# Shaping a minibinder for a Bacillota pyrophosphohydrolase

The target, a (deoxy)nucleoside triphosphate pyrophosphohydrolase from Bacillota: MKHLEVSAAILIYKDYLLCTQRGEGKYKYVSFKYEFPGGKIEPGESPKEALRRELFEEMDVDIKTENMQFFYTVNHKYPDFEVTMHSFFCPMKSDAFNLKEHIDYKWVDIDNIDSLDWAPADIPIVRELKKKGLYYSWEL

The starting binder, 66 residues long: MKLTESKKEFRRAMYGFQDRQEQAFKKLVPGASAEEELAFEQFIGEVVSVLFDAFDAAEEEQKRRQ

Predicted starting complex, target first:
């Protein structure tokens, strides 16, 4: 079975989380679902380096790796592939971005984050966020 | 302290604990690879996650007894 290792961003601006919606894709179980943006870790990249590259490529957002804070790793088995997803808190300096691949977005606070139709692999991240809340070192 | 305030204080303590462990790791293992750092962060995150589960279970039990 194919195994993907990916990095995902919990993008934060003023206590709001940026959640993005996938377009139609190869697999129905993730098509049109909400997800935390990110992508595959390529050979020679650390998880944070991959995330920085993906955020810039996908949405014109550049967040330095030293400003990323590890949050949670998900291991999920889809029907056609397995994924290991490492998520990181990523502070944004503004609400500016430009979606190039995702079809929609929503800014949500932690109280409402579970109202979106999340891709299955992203659900454990949402659950962990509801459990732990938004408490990260750059605000201390 | 209200139940919600207890959870806020617990959350603050847990993130403080997590940060202290991560800083200690950096000082004790300054040559750690990115993979080693991630593994440590995952371990501490899991410890904190279990402590949150225990806290939440205790809050639920307290509500049932009221």
């Amino acid at each position: 079975m194919k195994h993907l290792e990916v990095s995902a961003a919990i993008l934060i601006y003023k206590d709001y989380l940026l959640c993005t919606q996938r377009g139609e894709g190869k697999y129905k179980y993730v098509s049109f679902k909400y997800e935390f943006p990110g992508g595959k870790i390529e050979p020679g990249e650390s998880p944070k380096e991959a995330l920085r590259r993906e955020l810039f490529e996908e949405m014109d957002v550049d967040i330095k790796t030293e400003n990323m804070q590890f949050f949670y790793t998900v291991n999920h088995k889809y029907p056609d592939f397995e994924v290991t997803m490492h998520s990181f808190f990523c502070p944004m300096k503004s609400d500016a971005f430009n979606l190039k691949e995702h079809i929609d977005y929503k800014w949500v606070d932690i109280d409402n984050i579970d109202s979106l139709d999340w891709a299955p692999a992203d659900i454990p991240i949402v659950r962990e966020l509801k459990k732990k809340g938004l408490y990260y070192s750059w605000e201390l | 302290m209200k139940l919600t305030e207890s959870k806020k204080e617990f959350r603050r303590a847990m993130y403080g604990f997590q940060d202290r462990q991560e800083q200690a790791f950096k000082k004790l293992v300054p040559g750690a690879s990115a993979e080693e750092e991630l593994a440590f962060e995952q371990f501490i995150g899991e410890v904190v996650s279990v402590l949150f589960d225990a806290f939440d279970a205790a809050e639920e039990e307290q509500k049932r007894r009221q």

The site includes a strand surface carrying target F70, T73 and H86, a charged helix carrying target E128, K131 and K132, and a loop carrying target G133 and Y135. The binder's second helix meets the strands with L38, E41 and Q42, and the charged helix with G45, S49, F52 and D53. From its first helix, R11 and Y15 reach target K132, and Y15 also meets the loop.

All structures and outcomes here are computed rather than measured, so real binding may differ. Each design is made from, and compared with, the best one so far, called the parent.

## The charged helix and its neighboring loop

Does S49D increase binding, decrease it or leave it unchanged? Predicted binding decreases, so the parent stays. Binder S49 hydrogen-bonds to target E128 and K131. Aspartate forms a salt bridge with target K132 instead, but brings its negative charge close to target E128, and binder G45 loses its backbone hydrogen bond to target K132. Repulsion and lost bonds probably outweigh the new bridge.

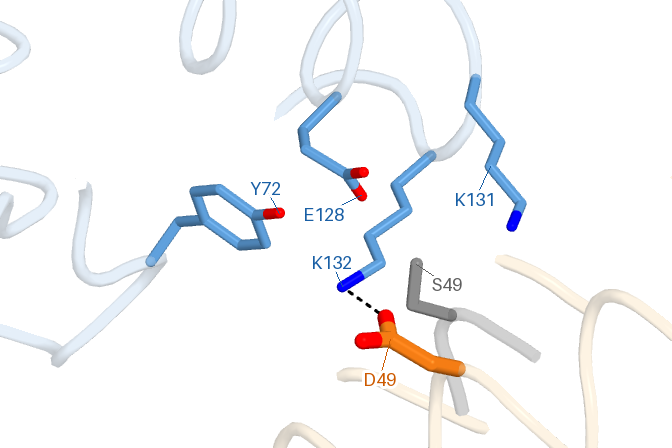
S49D, with the old side chain in gray, the new one in orange and target Y72, E128, K131 and K132 in blue. Dashes in these pictures mark polar contacts in a single prediction; the text counts only contacts that most of the models share.

What would you expect G45W+D53Y to do to binding strength? It is predicted to weaken it greatly, and is dropped. In the parent, G45 bonds through its backbone to target K132, and D53 forms a salt bridge with target K131. The new design cannot be placed reliably. Tryptophan may crowd a close approach, and tyrosine removes a charge, but their effects cannot be separated here.

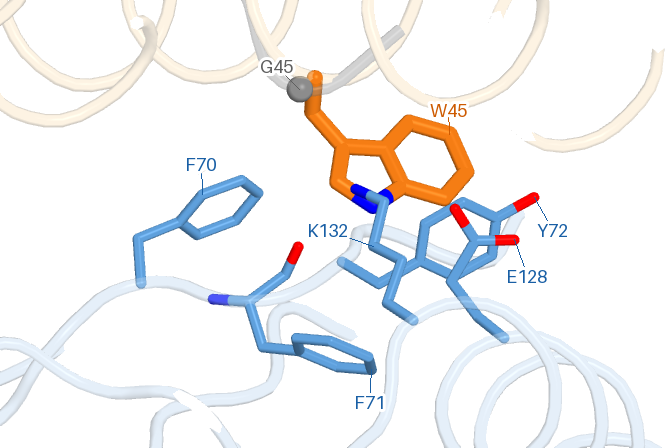
G45W laid onto the parent's pose, near target F70, Y72, E128 and K132.

Imagine the parent with only R11F+Y15F changed: how would its affinity compare? Modelled affinity is far lower, so the parent stays. Binder F11 keeps arginine's contact with target K132 and adds target Y135. Position 15 loses its hydrogen bond to the target G133 backbone and moves from target K132 and Y135 to Q69 and Y136. Binder Q18 gains a bond to the target F70 backbone, but binder G45 and S49 lose their hydrogen bonds, suggesting a wider shift.

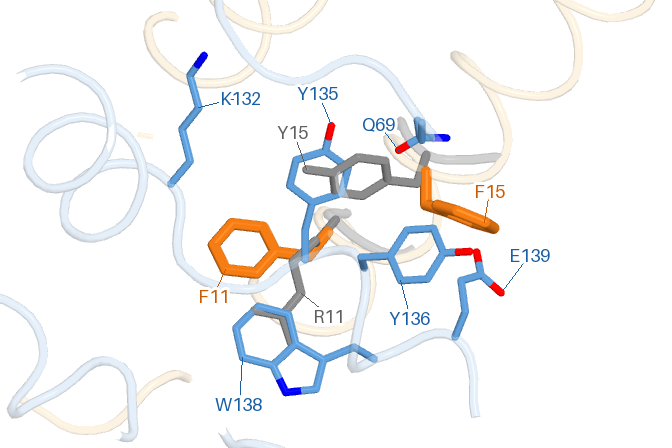
R11F+Y15F, with the old binder laid onto the new pose, near target Q69, K132, Y135 and Y136.

Is binding increased, decreased or unchanged by F52D+D53N? It is sharply decreased in the prediction, and neither change is kept. The parent's F52 rests against target K131 and K132, while its D53 pairs with target K131. No dependable binding arrangement emerges afterward. Moving the negative charge one position apparently cannot make up for losing the ring and the original salt bridge together.

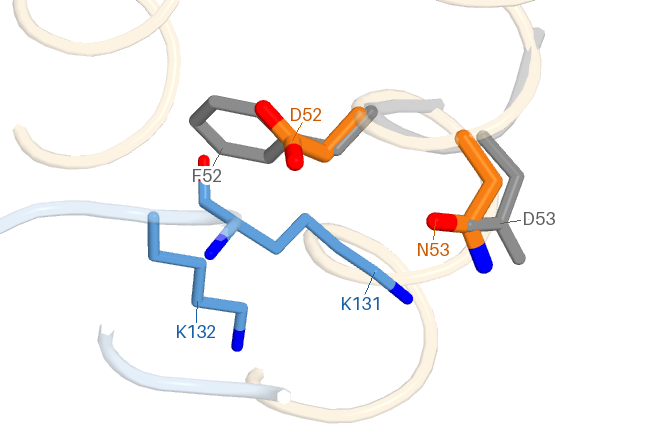
F52D+D53N laid onto the parent's pose, beside target K131 and K132.

## Along the binder's first helix

What, if anything, should R11Q do to binding strength? It is predicted to strengthen it, and this design becomes the parent. Arginine lies against target K132, whereas glutamine hydrogen-bonds to the backbone of target K132 and L134. A neutral amide plausibly suits this spot because it engages the backbone without setting another positive charge beside a lysine.

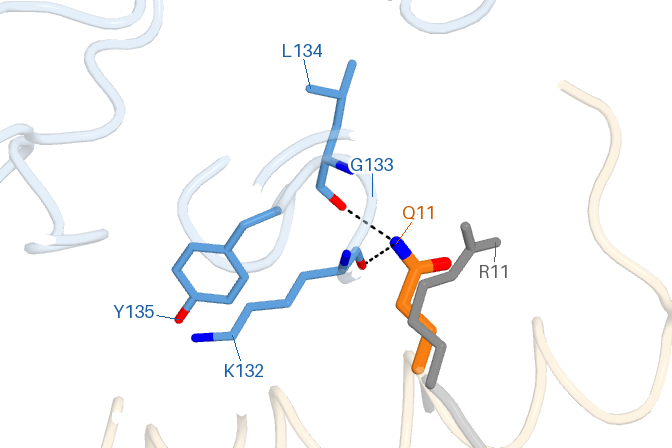
R11Q beside target K132, G133, L134 and Y135.

Suppose a design differs from this parent only by E5D: how does its affinity compare? Computed affinity is comparable, and E5 stays. Neither side chain makes lasting contact with the target, so shortening it while keeping the charge probably leaves the interface undisturbed.

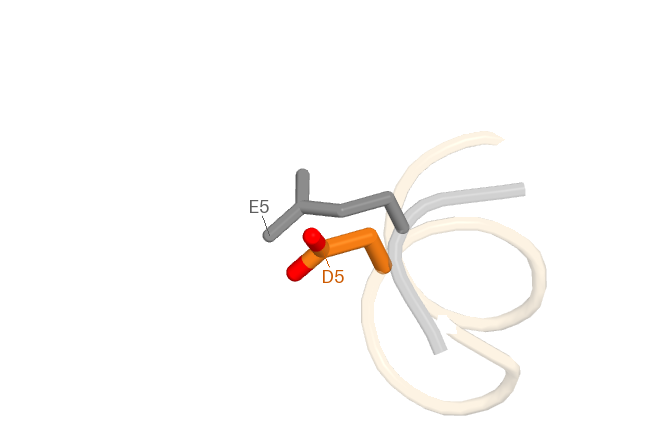
E5D, with no target residue near enough to draw.

Would you class binding after Y15F+G16E as increased, decreased or unchanged? Predicted binding increases, and both changes join R11Q in the parent. Binder Y15 touches target F89, K132 and Y135 and bonds to the target G133 backbone. Without the hydroxyl, F15 lies against target Y135, Y136 and L140, a plausible home for a nonpolar ring. Binder D19 also gains contact with target L140, and binder Q42 with target T73. Position 16 has no persistent contact before or after, though this design alone cannot divide the credit.

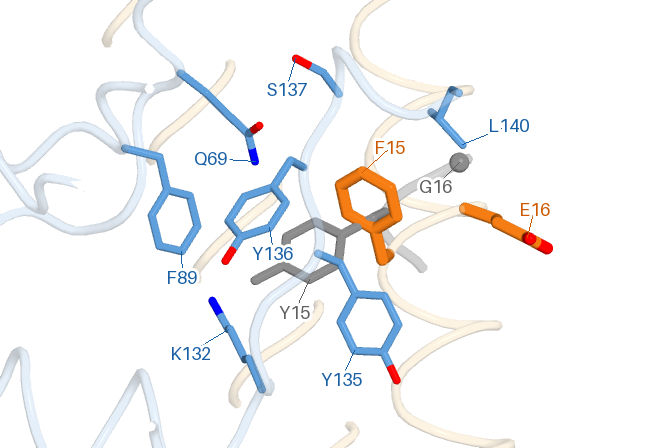
Y15F+G16E with target F89, K132, Y135, Y136 and L140.

## The second helix and the strand surface

What do you expect D53Y to do to binding strength? The prediction is much weaker binding, so D53 stays. Tyrosine gives up the salt bridge to target K131 and finds no stable partner. Binder S49 trades its bond to target K131 for one to K132, and binder D19 leaves target L140. Tested alone, this change points to the charge pair as an anchor.

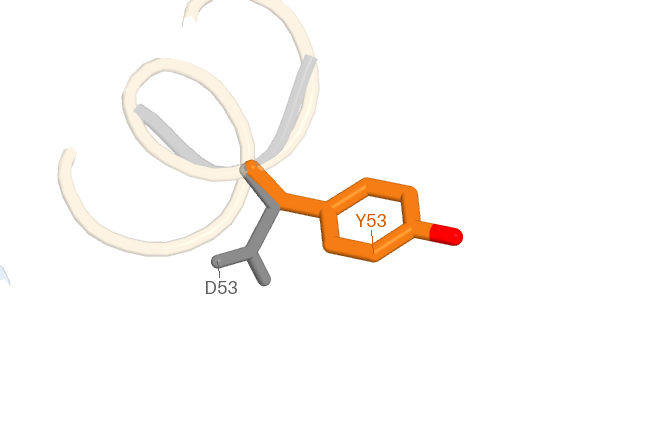
D53Y, with the old binder laid onto the new pose and no target residue near enough to draw.

Picture the parent with just E41Q: is its affinity higher, lower or comparable? Expected affinity is roughly unchanged, and the change is not kept. Both side chains rest against target F70. Their shapes are similar, so this contact seems not to need the negative charge.

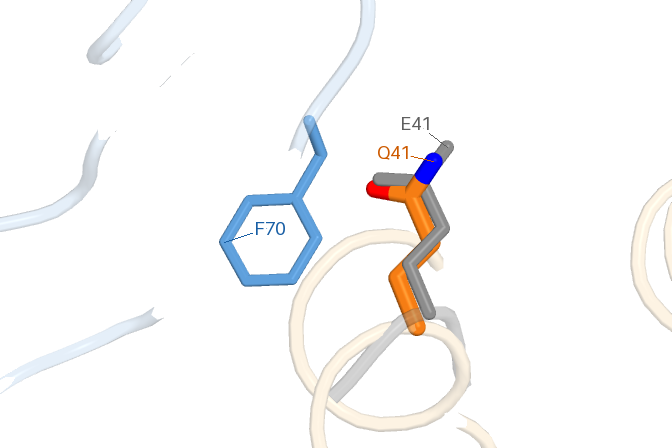
E41Q beside target F70.

Does F15H+G45A raise binding, lower it or leave it alone? Modelled binding falls, and the parent stays. Histidine keeps contact with target Y135 and Y136, but both it and binder D19 lose target L140. Binder A45 preserves the backbone bond to target K132, and binder E46 now touches and hydrogen-bonds to target Y72. The smaller, more polar ring may suit the loop less well, but a cost from alanine cannot be excluded.

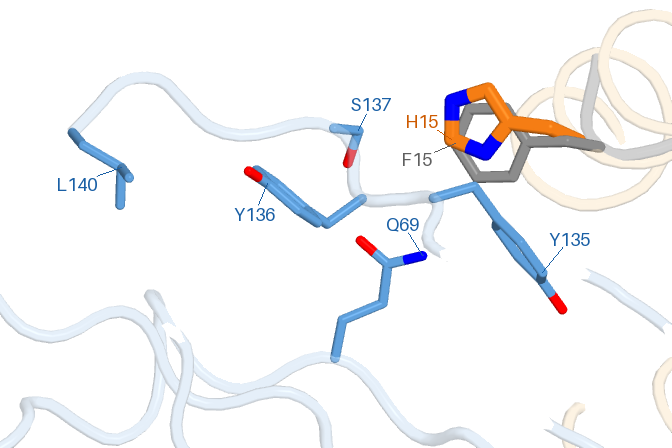
F15H near target Y135, Y136 and L140.

How would you expect binding strength to respond to L38S? It is predicted to drop steeply, so L38 stays. Leucine sits against target F70 and H86, while serine only grazes target P47 and H86. Binder Q42 and G45 lose their hydrogen bonds, and binder D19 leaves target L140. New contacts from binder F15 to target Q69 and binder Q18 to the target F70 backbone do not compensate. Leucine's nonpolar bulk probably seats this end of the helix.

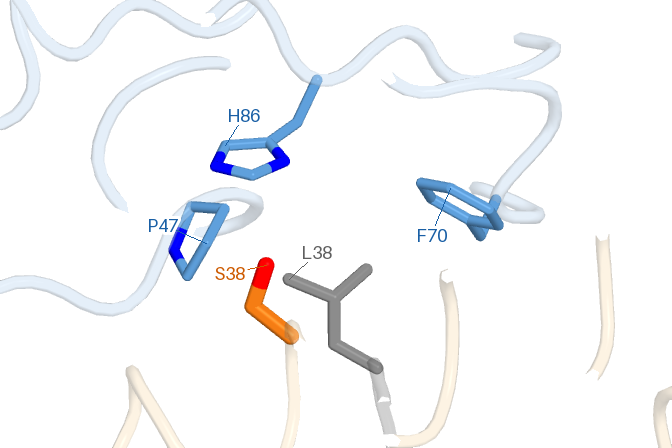
L38S with target P47, F70 and H86.

## The tyrosine loop and the adjoining lysines

If F15I is the only difference from the parent, how does affinity compare? It is predicted to be comparable, and F15 stays. Isoleucine still meets target Y135 and Y136, with target S137 replacing L140. Binder Q11 shifts its hydrogen bond from the backbone of target K131 to that of K132 and loses its packing, while binder K2 and K7 gain bonds to target D111 and K131, respectively. Gains and losses appear to balance, so an aromatic ring seems optional.

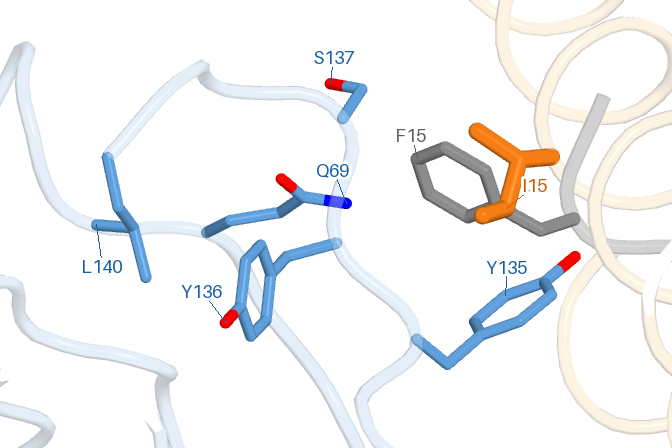
F15I near target Y135, Y136, S137 and L140.

Is the effect of Q11G+L38N on binding an increase, a decrease or neither? It is a large predicted decrease, and the pair is discarded. The parent's Q11 bonds to the target K131 backbone and touches target K132 and Y135, while its L38 covers target F70 and H86. The new design's placement is too uncertain to read. Deleting one side chain and making the other polar may loosen both regions, though neither change is isolated.

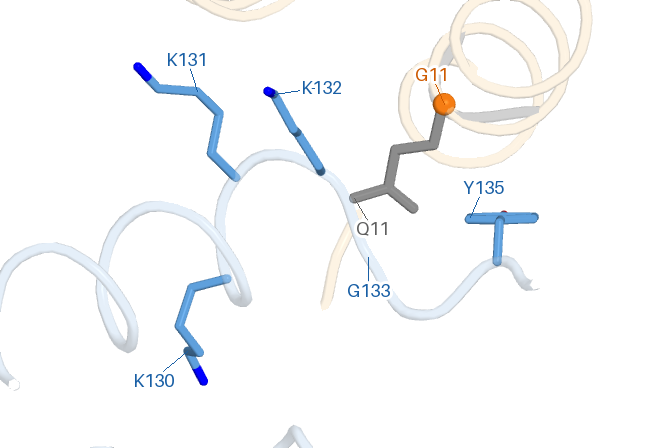
Q11G laid onto the parent's pose, near target K131, K132 and Y135.

What would F15Y do to binding strength, if anything? It is expected to weaken it, so F15 stays. Tyrosine regains the bond to the target G133 backbone and contact with target F89 and K132, but leaves target L140, as does binder D19. Binder Q11 loses its bond to target K131, and binder R12 its contact with target Y135. Because binder E16 remains, this reversal supports crediting phenylalanine in Y15F+G16E. The hydroxyl's bond may cost better contacts nearby.

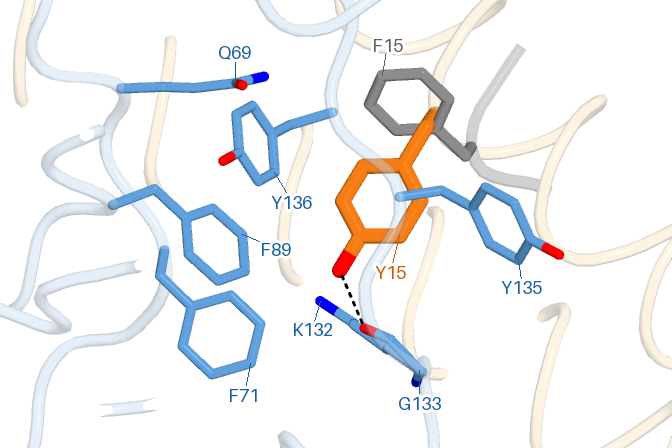
F15Y with target F89, K132, G133, Y135 and Y136.

Imagine changing only R12K: where does affinity stand against the parent? Computed affinity is about the same, and R12 stays. Arginine and lysine both lie against target Y135, suggesting that either long, positive side chain can cover this ring.

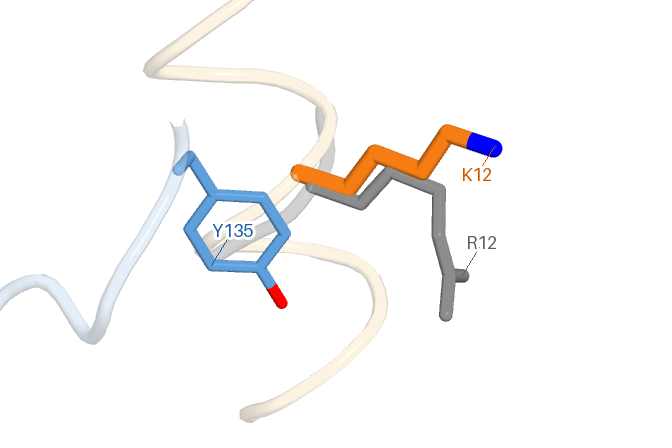
R12K beside target Y135.

Does Q11S leave binding increased, decreased or unchanged? Predicted binding decreases, so Q11 stays. Serine still touches target Y135, but bonds to the backbone of target K132 instead of K131. Binder F15 and D19 lose target L140, binder Q42 loses its packing with target T73, and binder K26 approaches the like-charged target K48. Despite new hydrogen bonds from binder K7 and Q18, the shorter side chain seems to encourage a poorer overall fit.

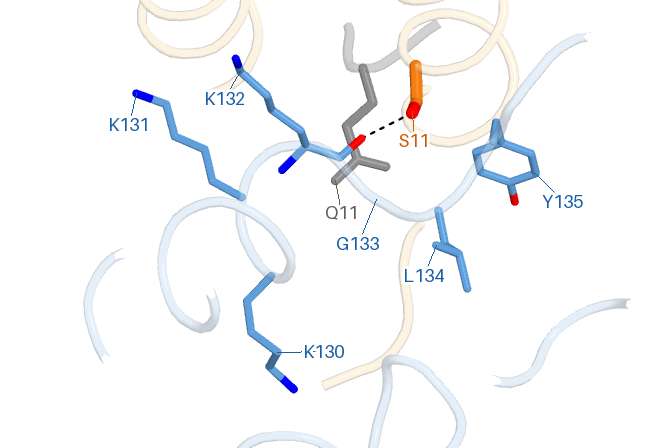
Q11S near target K131, K132 and Y135.

What effect on binding strength would you expect from F52I? It is predicted to strengthen binding, and this design becomes the parent. Isoleucine lies against target K131 and K132, just as phenylalanine does, so the contacts do not explain the gain. A compact, branched side chain may simply fit the lysines' hydrocarbon stems better.

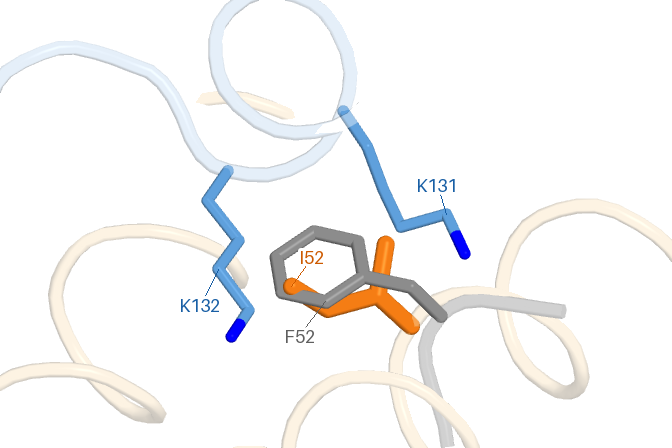
F52I beside target K131 and K132.

Consider this parent with only K8R+R12T added: how does its affinity compare? Modelled affinity is lower, and neither change is kept. Binder K8 bonds through its backbone to target Y135, whereas R8 only brushes that residue. Binder T12 replaces arginine's packing against the same tyrosine with a hydrogen bond. Binder V48 gains contact with target K132, but binder F15 and D19 lose target L140. Poorer coverage of the loop may be responsible, through either change or both.

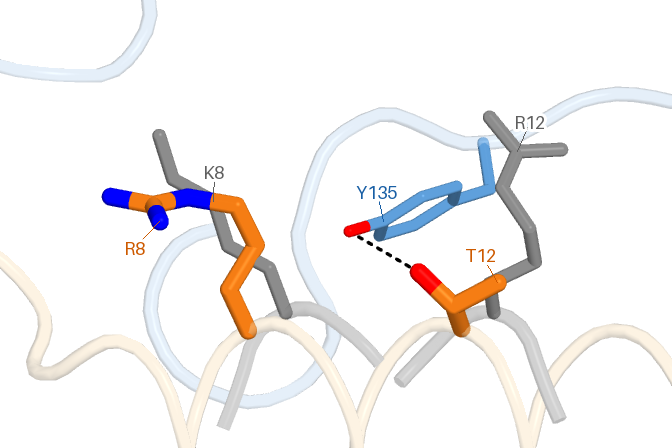
K8R+R12T beside target Y135.

## The whole interface

The best design carries R11Q+Y15F+G16E+F52I. It is predicted to bind far better than the start, and its interface is modelled with confidence.

Its sequence: MKLTESKKEFQRAMFEFQDRQEQAFKKLVPGASAEEELAFEQFIGEVVSVLIDAFDAAEEEQKRRQ

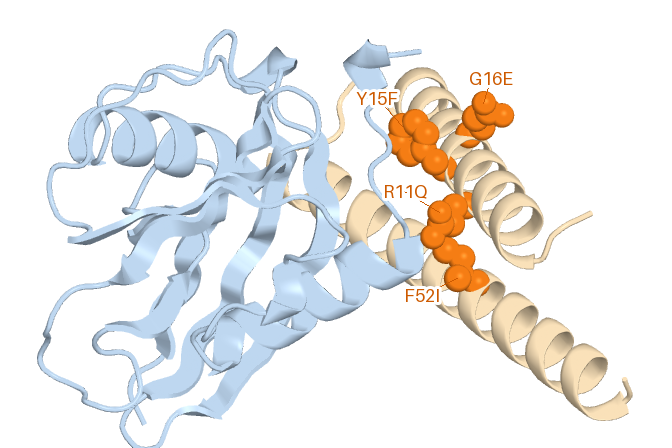
The final complex, with the target in pale blue, the binder in pale orange and the side chains changed by R11Q+Y15F+G16E+F52I as orange spheres.

On the strand surface, the predictions favor a nonpolar leucine at binder position 38 against target F70 and H86, accompanied by binder Q42 bonding to target T73. Both designs with a small polar residue at 38 fare much worse. Binder position 41 accepts glutamate or glutamine.

Along the charged helix, they favor aspartate at binder position 53 to pair with target K131, and a nonpolar residue at 52, with isoleucine ahead of phenylalanine. Negative charge needs careful placement: at binder position 49, next to target E128, neutral serine is preferred to aspartate. Glycine is the cautious choice at binder position 45, although its replacements appear only alongside other changes.

At the loop, they favor glutamine over arginine or serine at binder position 11, where it reaches the target backbone, and arginine or lysine at 12 against target Y135. Binder position 15 does best with phenylalanine or isoleucine against target Y135 and Y136. The predictions argue against giving up this nonpolar fit for an extra hydrogen bond, as tyrosine does there.